# A nanobody against an alphaproteobacterial STAS domain

The target, a STAS domain-containing protein from Alphaproteobacteria: MTDAIELPSVLDLVAAPGLLENFLQRRGHDLILDAGQVQRVGGQCLQVLLAAHAAWAADGHNLLLQNPSEPFIDMLALMGLSPDELTHHVSAKNGETEQ

The starting nanobody: QVQLQESGGGLVQPGGSLRLSCAASGFTFSDDLMYWVRQAPEKGLEWVSTINWDGSDTYYKDSVKGRFTVSRDNAKNTLYLQMNSLKPEDAAQYYCARMHDDPETGSESKYRGQGTQVTVSS

Backbone model:
């Protein structure tokens, strides 16, 4: 079963512990992030998102991102990031895994 | 005043290696996440790597993973990027960057240096 998280509108220093806890509770499963409401991303929340990407890649589970808002895309772009760099796609077959 | 000074760029052949340094001053270096970003001519800014405040967690763009290693020496206020197996697509101006979350105001500020040029050609 694929879980989903709606990211809060403000991903600041205060939001970082809750975001981390949400990821920890869902680790080991495919996960969808909805970024449609995001207005701001701070440094600690960005690290939490990068850590989630690394963890899901290590676990071999899908971490997908939907509806990235324009502010989310713009805030990531200030550091040269795209939303795709926060995702991990697991191939449906052996030998087609992209690592 | 926050200052970031990159160095170590140069001309190298494909498959070669370079080590970039970033000297930091004007802030408490050990409190901040640090980033390497790059920009090729007529292209947008591209994230390369991130390292947390004590170096215990590192993250890389997929295309450089296994070839680049980010590290930091907090006693010297210096960030490093070891680049191995360099490819023509790695040629760019490389910047170190800082993203600071102010816990008292909740505001974020971002800084980068002037960059150092990496050129990869035979």
């Amino acid at each position: 079963m694929t879980d989903a998280i709606e990211l809060p509108s403000v991903l600041d220093l205060v939001a970082a512990p809750g975001l981390l806890e949400n990821f920890l509770q869902r680790r080991g499963h495919d996960l969808i992030l909805d970024a449609g409401q995001v207005q701001r991303v701070g440094g600690q929340c960005l690290q939490v998102l990068l850590a989630a990407h690394a963890a899901w890649a290590a676990d071999g589970h899908n971490l997908l991102l939907q509806n990235p808002s324009e502010p989310f895309i713009d805030m990531l772009a200030l550091m040269g990031l795209s939303p795709d760099e926060l995702t991990h796609h697991v191939s449906a077959k052996n030998g087609e895994t992209e690592q | 005043q926050v200052q970031l000074q990159e160095s170590g760029g140069g001309l190298v052949q494909p498959g070669g290696s370079l080590r970039l340094s970033c000297a930091a001053s004007g802030f408490t270096f050990s409190d901040d996440l640090m980033y390497w970003v790059r920009q090729a001519p007529e292209k947008g800014l591209e994230w390369v790597s991130t390292i947390n405040w004590d170096g215990s967690d590192t993250y890389y763009k997929d295309s450089v993973k296994g070839r680049f290693t980010v590290s930091r020496d907090n006693a010297k206020n210096t960030l490093y990027l070891q680049m191995n197996s360099l490819k023509p697509e790695d040629a760019a101006q490389y910047y170190c960057a800082r993203m600071h979350d102010d816990p008292e105001t909740g505001s974020e500020s971002k800084y980068r240096g002037q960059g150092t040029q990496v050129t990869v050609s035979s």

The site centred on the target helix carrying Gly43, Gln44, Leu46, Gln47, Leu50 and Ala51, with Arg40 and Gly42 in the preceding loop. Target residues Asp12 to Val14 formed one flank, and Leu78 to Leu81, with Glu85, formed the other. Numbering is sequential along each chain, not by an antibody scheme. All structures were modelled, and every outcome was a prediction drawn from them rather than a measurement.

## The central helix and its flanks

The first variant put tyrosine in place of Leu33, which lay against target Gly43 and Gln47, and tryptophan in place of Gly106, whose backbone hydrogen-bonded to target Arg40. The modelled interface deteriorated sharply. No reliable pose emerged, and either large ring may have been hard to accommodate.

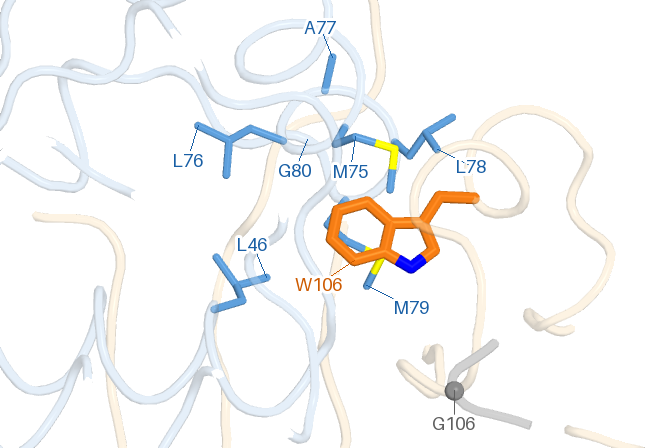
Tryptophan in place of Gly106, overlaid on the baseline pose with target Leu46 and Met75 to Gly80 (old side chain gray, new orange, target blue). Each close-up shows one of several predicted models, with close polar atoms joined by dashes; the text goes by what most predictions agree on, which may be fewer bonds.

Next came tryptophan in place of both Tyr59, which rested on target Leu50 and Ala51, and Pro103, which grazed target Leu13. The modelled interaction got weaker. The pose was too uncertain to say why.

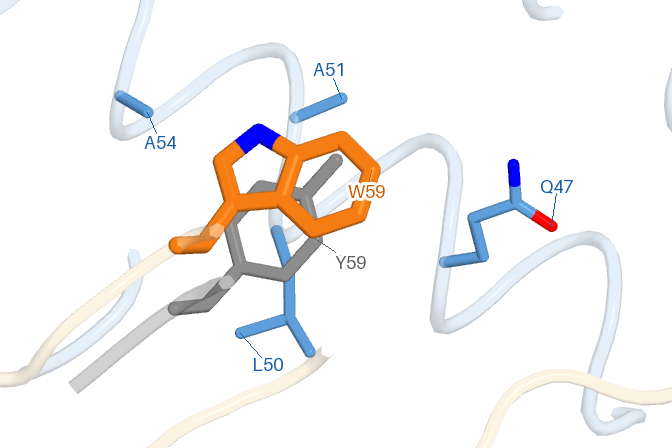
Tryptophan in place of Tyr59, with target Gln47, Leu50 and Ala51.

In CDR3, aspartate went in place of Met99, which covered target Gly42 and Gly43, and glycine in place of Asp101, which hydrogen-bonded to the backbone of target Gly43 and Gln44. The modelled interaction became far weaker, with no dependable pose. A helix's first turn exposes backbone NH groups, so Asp101 probably served as a cap, a role Asp99 apparently could not assume.

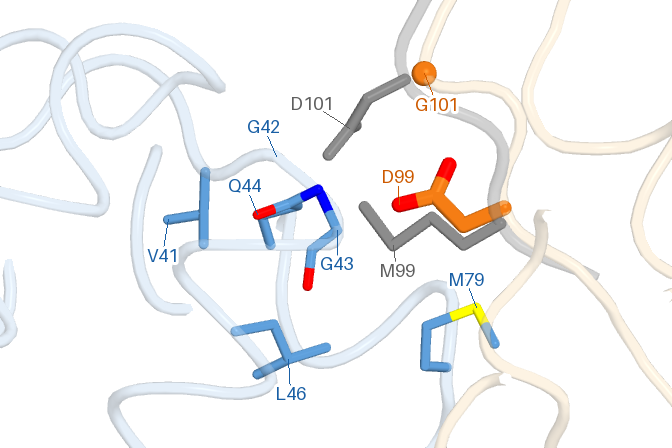
Aspartate in place of Met99 and glycine in place of Asp101, overlaid on the baseline pose with target Gly42 to Gln44.

Serine in place of Glu108, which touched target Gly42, came with tyrosine in place of Lys110, which touched target Leu78. The modelled interface improved, making this the baseline. Ser108 only brushed target Val41 to Gly43, while Tyr110 lay against target Leu78 and Met79 and hydrogen-bonded to the Leu78 backbone. A ring plausibly suited that greasy patch better than lysine, though neither swap was tested alone.

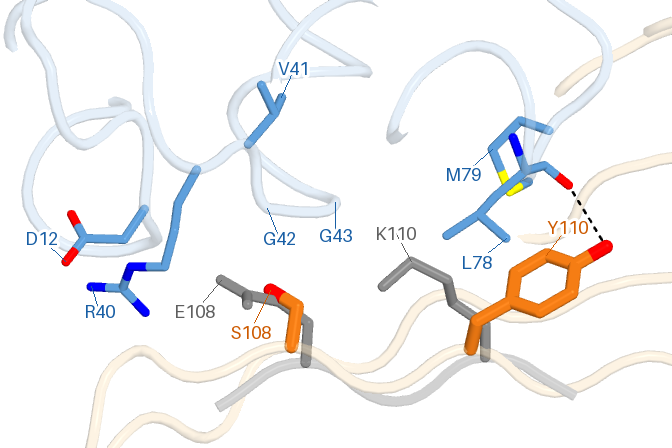
Serine in place of Glu108 and tyrosine in place of Lys110, with target Gly42, Leu78 and Met79.

Proline was tried in place of Asn52, which skimmed target Gln47, alongside glycine in place of Asp102, which had no consistent target partner. The modelled interface deteriorated. Contacts at both positions were unchanged and offered no explanation.

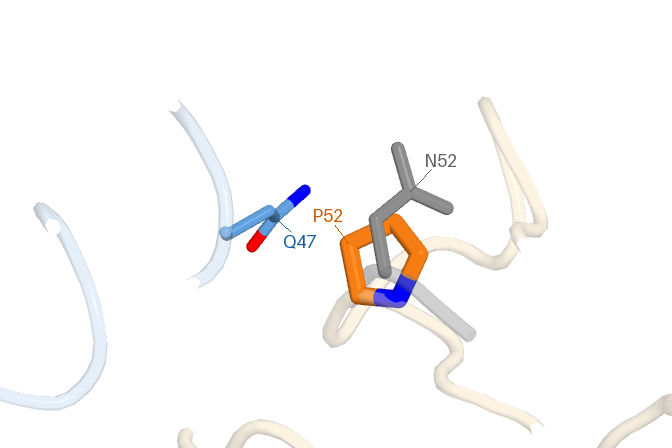
Proline in place of Asn52, with target Gln47.

## Around the helix tip and target Met79

Valine went in place of Met99, then touching target Gly43, Met75 and Met79, and threonine in place of Ser108, at the edge of target Val41 to Gly43. The modelled interaction held about level, and the baseline stayed. Val99 lost target Met75, but Thr108 settled against target Gly42 and Tyr59 gained a hydrogen bond to target Gln47, perhaps in compensation.

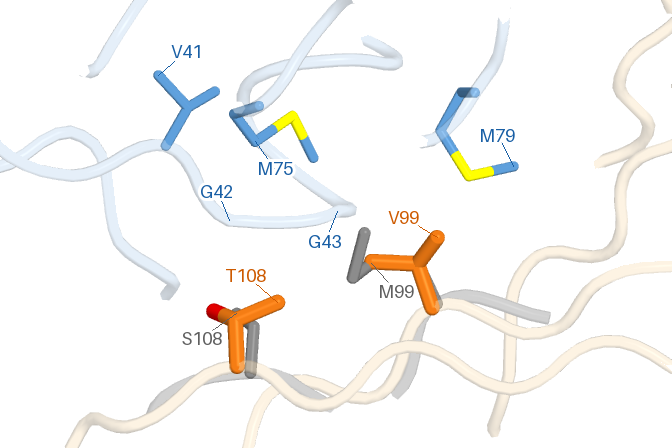
Valine in place of Met99 and threonine in place of Ser108, with target Gly42, Met75 and Met79.

Another variant had tyrosine in place of both Thr50, which met target Leu50, and Asp101, which bonded to the helix tip and touched target Leu13. The modelled interface deteriorated greatly. No trustworthy pose remained, possibly because the rings crowded spaces fitted to short side chains.

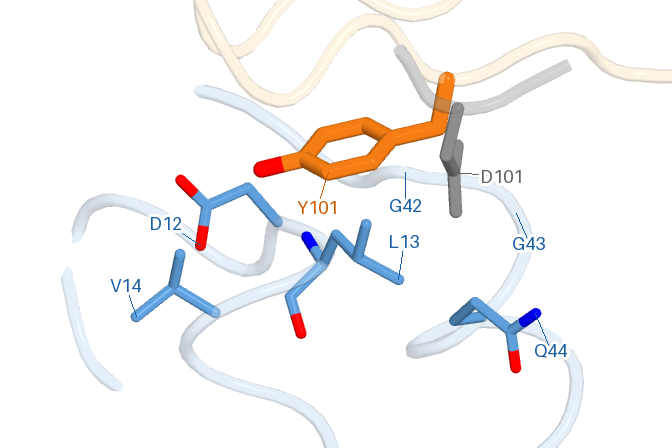
Tyrosine in place of Asp101, overlaid on the baseline pose with target Leu13, Gly43 and Gln44.

Aspartate in place of Tyr35, which lay on target Leu46 and Met79, accompanied serine in place of Met99, beside target Gly43, Met75 and Met79. A much weaker modelled interaction followed, without a settled pose. Two small polar residues probably covered this hydrophobic patch poorly.

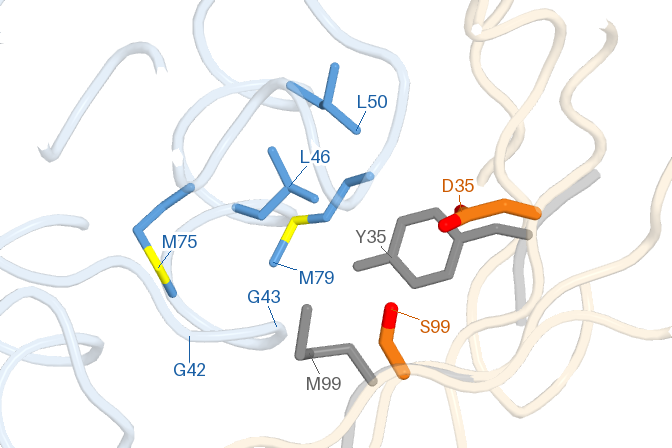
Aspartate in place of Tyr35 and serine in place of Met99, with target Leu46, Met75 and Met79.

Isoleucine then stood in place of Leu33, which contacted target Gly43, Gln44 and Gln47, and tryptophan in place of Asp101 at the helix tip. The modelled interface deteriorated severely. With the pose unresolved, loss of the cap was a likely cause, although isoleucine's branching may also have mattered.

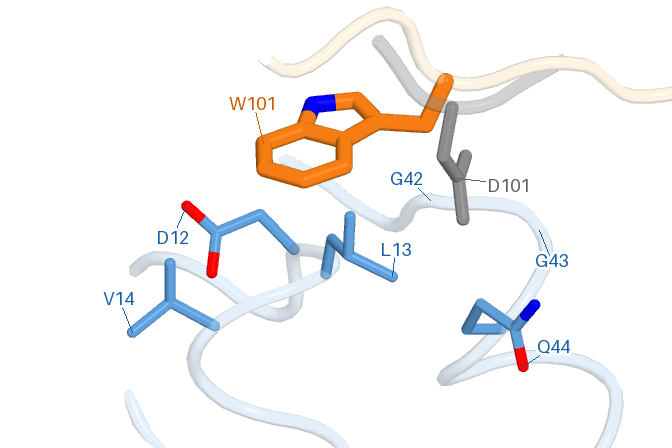
Tryptophan in place of Asp101, overlaid on the baseline pose with target Leu13, Gly43 and Gln44.

Leucine in place of Asp101 and glutamate in place of Tyr110 changed residues bonded to the target backbone, the former at Gly43 and Gln44, the latter at Leu78. The modelled interaction got far weaker, leaving no credible pose. Leucine's side chain cannot accept hydrogen bonds, and glutamate presumably suited target Leu78 and Met79 badly.

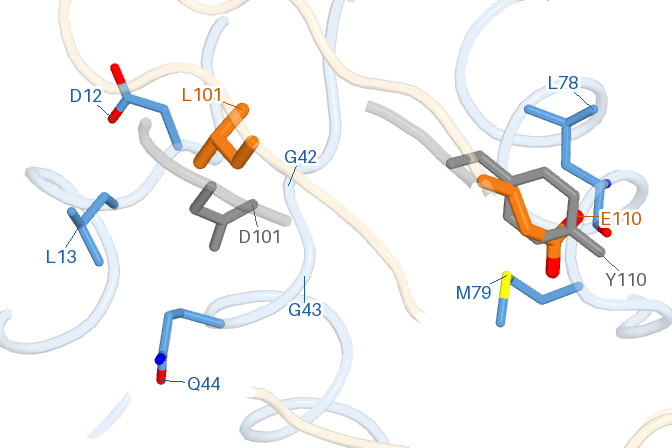
Leucine in place of Asp101 and glutamate in place of Tyr110, overlaid on the baseline pose with target Gly43, Gln44 and Leu78.

Arginine went in place of Tyr35, over target Leu46 and Met79, and leucine in place of Gly106, which now grazed target Asp12 and Arg40. There was a large deterioration in the modelled interface. The nanobody could not be placed reliably, but burying a charge at position 35 was a plausible cost.

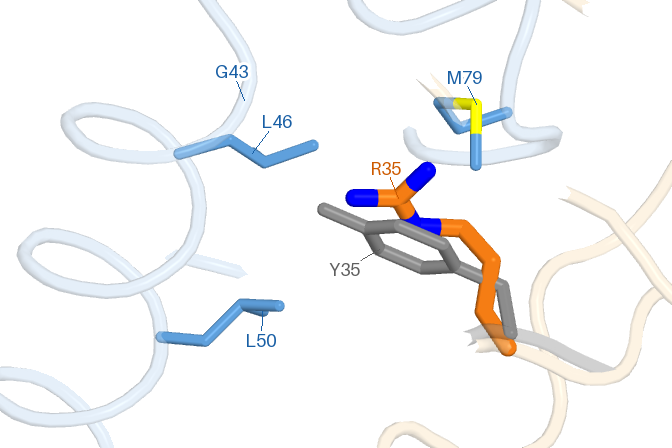
Arginine in place of Tyr35, overlaid on the baseline pose with target Leu46 and Met79.

Phenylalanine in place of Tyr35, on that same patch, was paired with leucine in place of Asn52, lightly touching target Gln47. The modelled interaction got stronger, and both swaps entered the baseline. Phe35 kept target Leu46 and Met79, Leu52 met target Gln47 more fully, and Tyr59 hydrogen-bonded to that glutamine. Removing a hydroxyl from nonpolar surroundings may have helped, as may the added contacts.

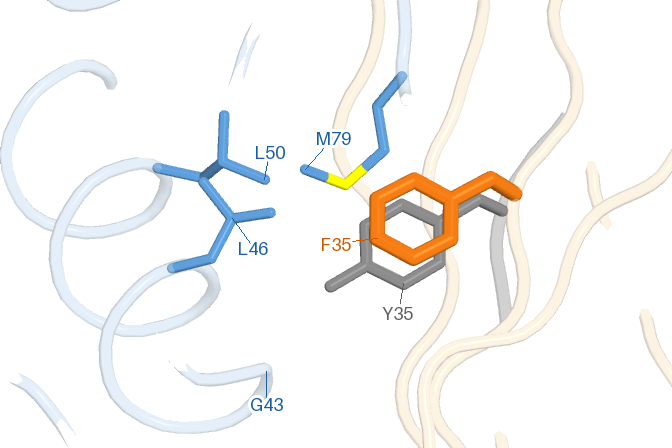
Phenylalanine in place of Tyr35, with target Leu46 and Met79.

## The helix face and the rim at target Val14

In CDR2, tyrosine went in place of Leu52, against target Gln47, and arginine in place of Tyr59, which bonded to that glutamine and covered target Leu50 and Ala51. The modelled interface deteriorated steeply. Tyr52 gained a hydrogen bond to target Gln44, but Arg59 made only glancing contacts, and binder Leu45 and Thr50 lost target Gly80 and Leu50, respectively. Losing the ring at 59 probably loosened this side.

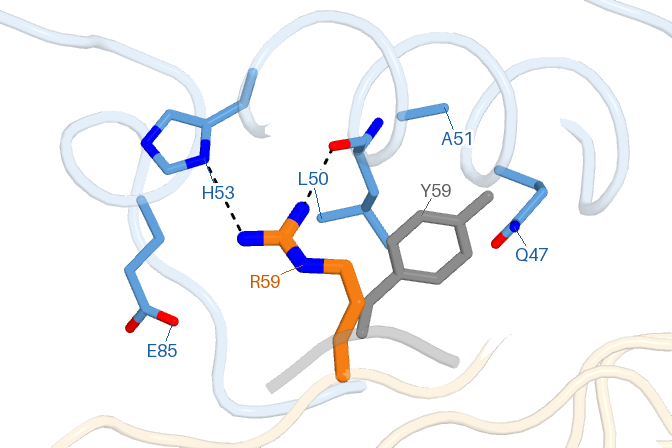
Arginine in place of Tyr59, with target Leu50, Ala51 and Glu85.

Asparagine returned in place of Leu52, beside target Gln47, with histidine in place of Gly106, which skimmed target Asp12 and Arg40. The modelled interface improved, giving a new baseline. Asn52 made only faint contact, while His106 reached target Asp12 and Val14. That extra coverage might explain the gain, but the swaps were not separated.

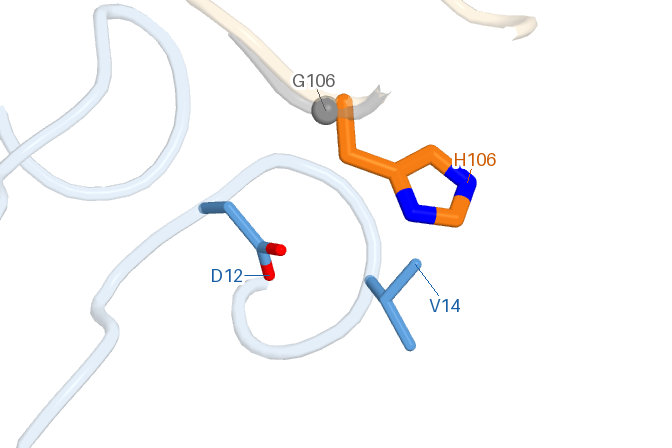
Histidine in place of Gly106, with target Asp12 and Val14.

Glycine in place of Leu33, on target Gly43 and Gln47, came with arginine in place of Asp101, bonded to target Gly43 and Gln44. The modelled interaction was much weaker, and no convincing pose formed. Glycine probably left a gap, and arginine would oppose the helix tip's partial positive charge.

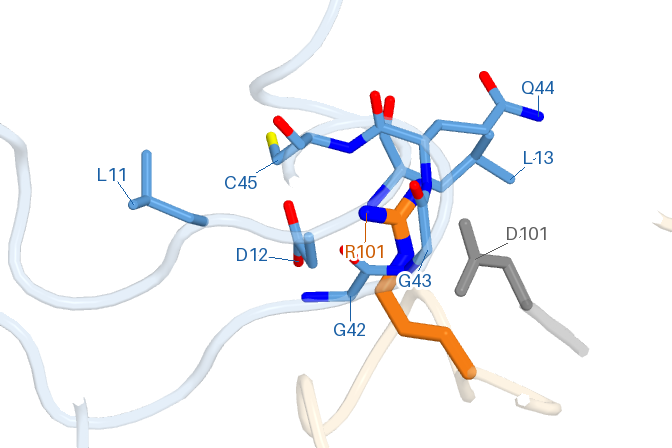
Arginine in place of Asp101, overlaid on the baseline pose with target Asp12, Gly43 and Gln44.

Tyrosine went back in place of Phe35, on target Leu46 and Met79, with leucine in place of Met99, on target Gly43 and Met79. This weakened the modelled interaction. Tyr35 added a hydrogen bond to the target Gly43 backbone, while Leu99 met target Gly42, Gly43 and Met75 but lost Met79. The bond may not have repaid burying the hydroxyl, or leucine may have fitted less well.

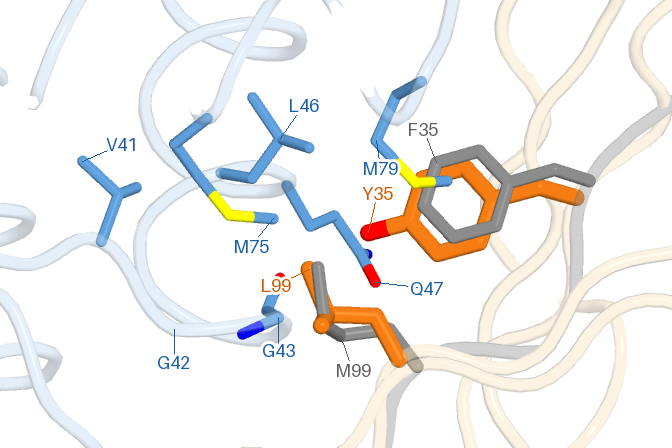
Tyrosine in place of Phe35 and leucine in place of Met99, with target Gly43, Met75 and Met79.

Leucine in place of Thr50, against target Leu50, was combined with isoleucine in place of Pro103, just reaching target Leu13. The modelled interface deteriorated. Both new side chains lay against those same partners, but His106 lost target Asp12, suggesting that CDR3 had shifted.

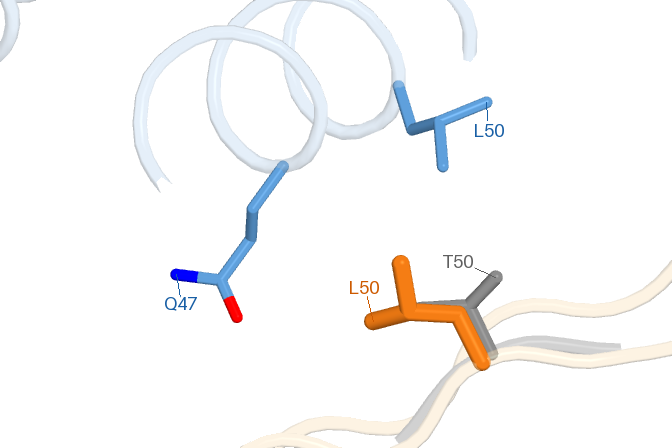
Leucine in place of Thr50, with target Gln47 and Leu50.

Alanine went in place of Trp53, which brushed target Gln47, and glycine in place of His106, on target Asp12 and Val14. The modelled interface was essentially unchanged, so the baseline stood. Ala53 made no lasting contact, while Gly106 regained its backbone hydrogen bond to target Arg40, possibly offsetting the lost histidine contacts.

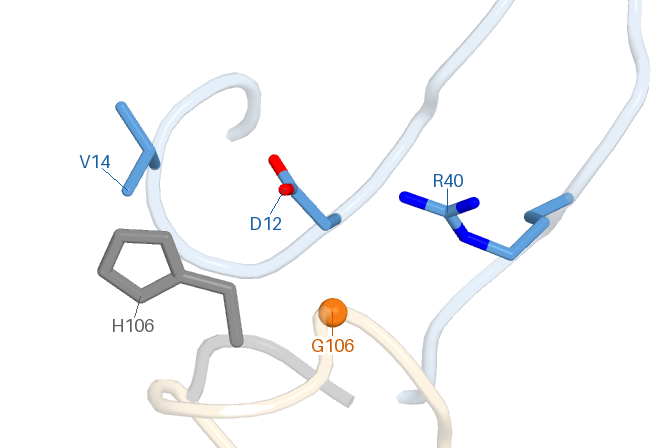
Glycine in place of His106, with target Asp12, Val14 and Arg40.

Phenylalanine in place of Pro103 and isoleucine in place of Ser108 changed residues that lightly touched the target, the former at Leu13, the latter at Gly42 and Gly43. The modelled interaction got weaker. Phe103 engaged target Leu13 and Val14, and Ile108 target Arg40 and Gly42, but His106 lost its partners and Asp101 no longer sat snugly against target Gly43. The added bulk seemed to displace neighbouring residues.

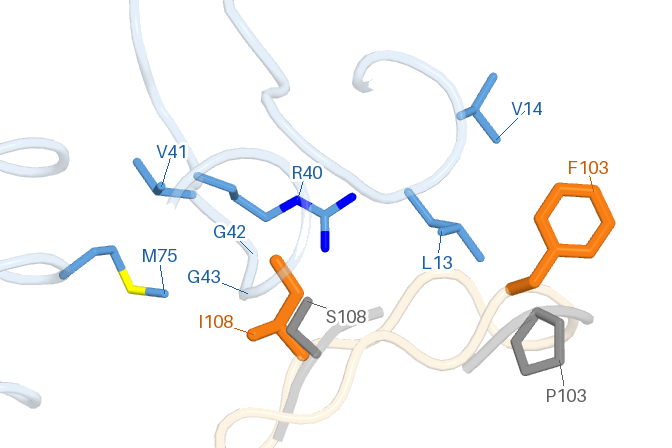
Phenylalanine in place of Pro103 and isoleucine in place of Ser108, with target Leu13, Val14, Arg40 and Gly42.

## The whole interface

The best design carried Phe35, His106, Ser108 and Tyr110, and its modelled interaction was far stronger than the starting nanobody's.

Its sequence: QVQLQESGGGLVQPGGSLRLSCAASGFTFSDDLMFWVRQAPEKGLEWVSTINWDGSDTYYKDSVKGRFTVSRDNAKNTLYLQMNSLKPEDAAQYYCARMHDDPETHSSSYYRGQGTQVTVSS

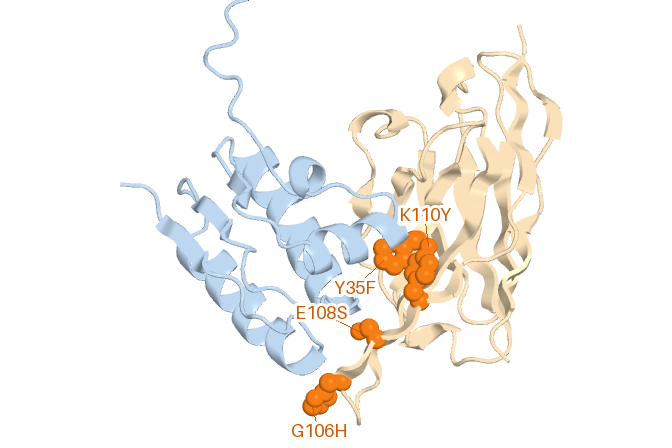
The final complex, with the target pale blue, the nanobody pale orange and side chains differing from the start as orange spheres.

The predictions favored aspartate at binder position 101, accepting hydrogen bonds from the backbone of target Gly43 and Gln44. Every variant lacking it fared far worse, although each carried a second swap.

They also favored nonpolar cover for target Leu46, Leu78 and Met79: phenylalanine at 35, methionine or perhaps valine at 99, and tyrosine at 110, which added a bond to the target backbone. Binder Leu33, Thr50 and Tyr59 lined the central helix. In the framework, which was never varied, Val37, Leu45 and Trp47 met the target's Met79 to Leu81 stretch, and Lys61 formed a salt bridge with target Glu85.

At the rim, the models accepted histidine or glycine at 106 and a small polar residue at 108. With the caution that all swaps came in pairs, they argued against charge at 35, arginine at 59, glutamate at 110, and extra bulk at 50 or 103.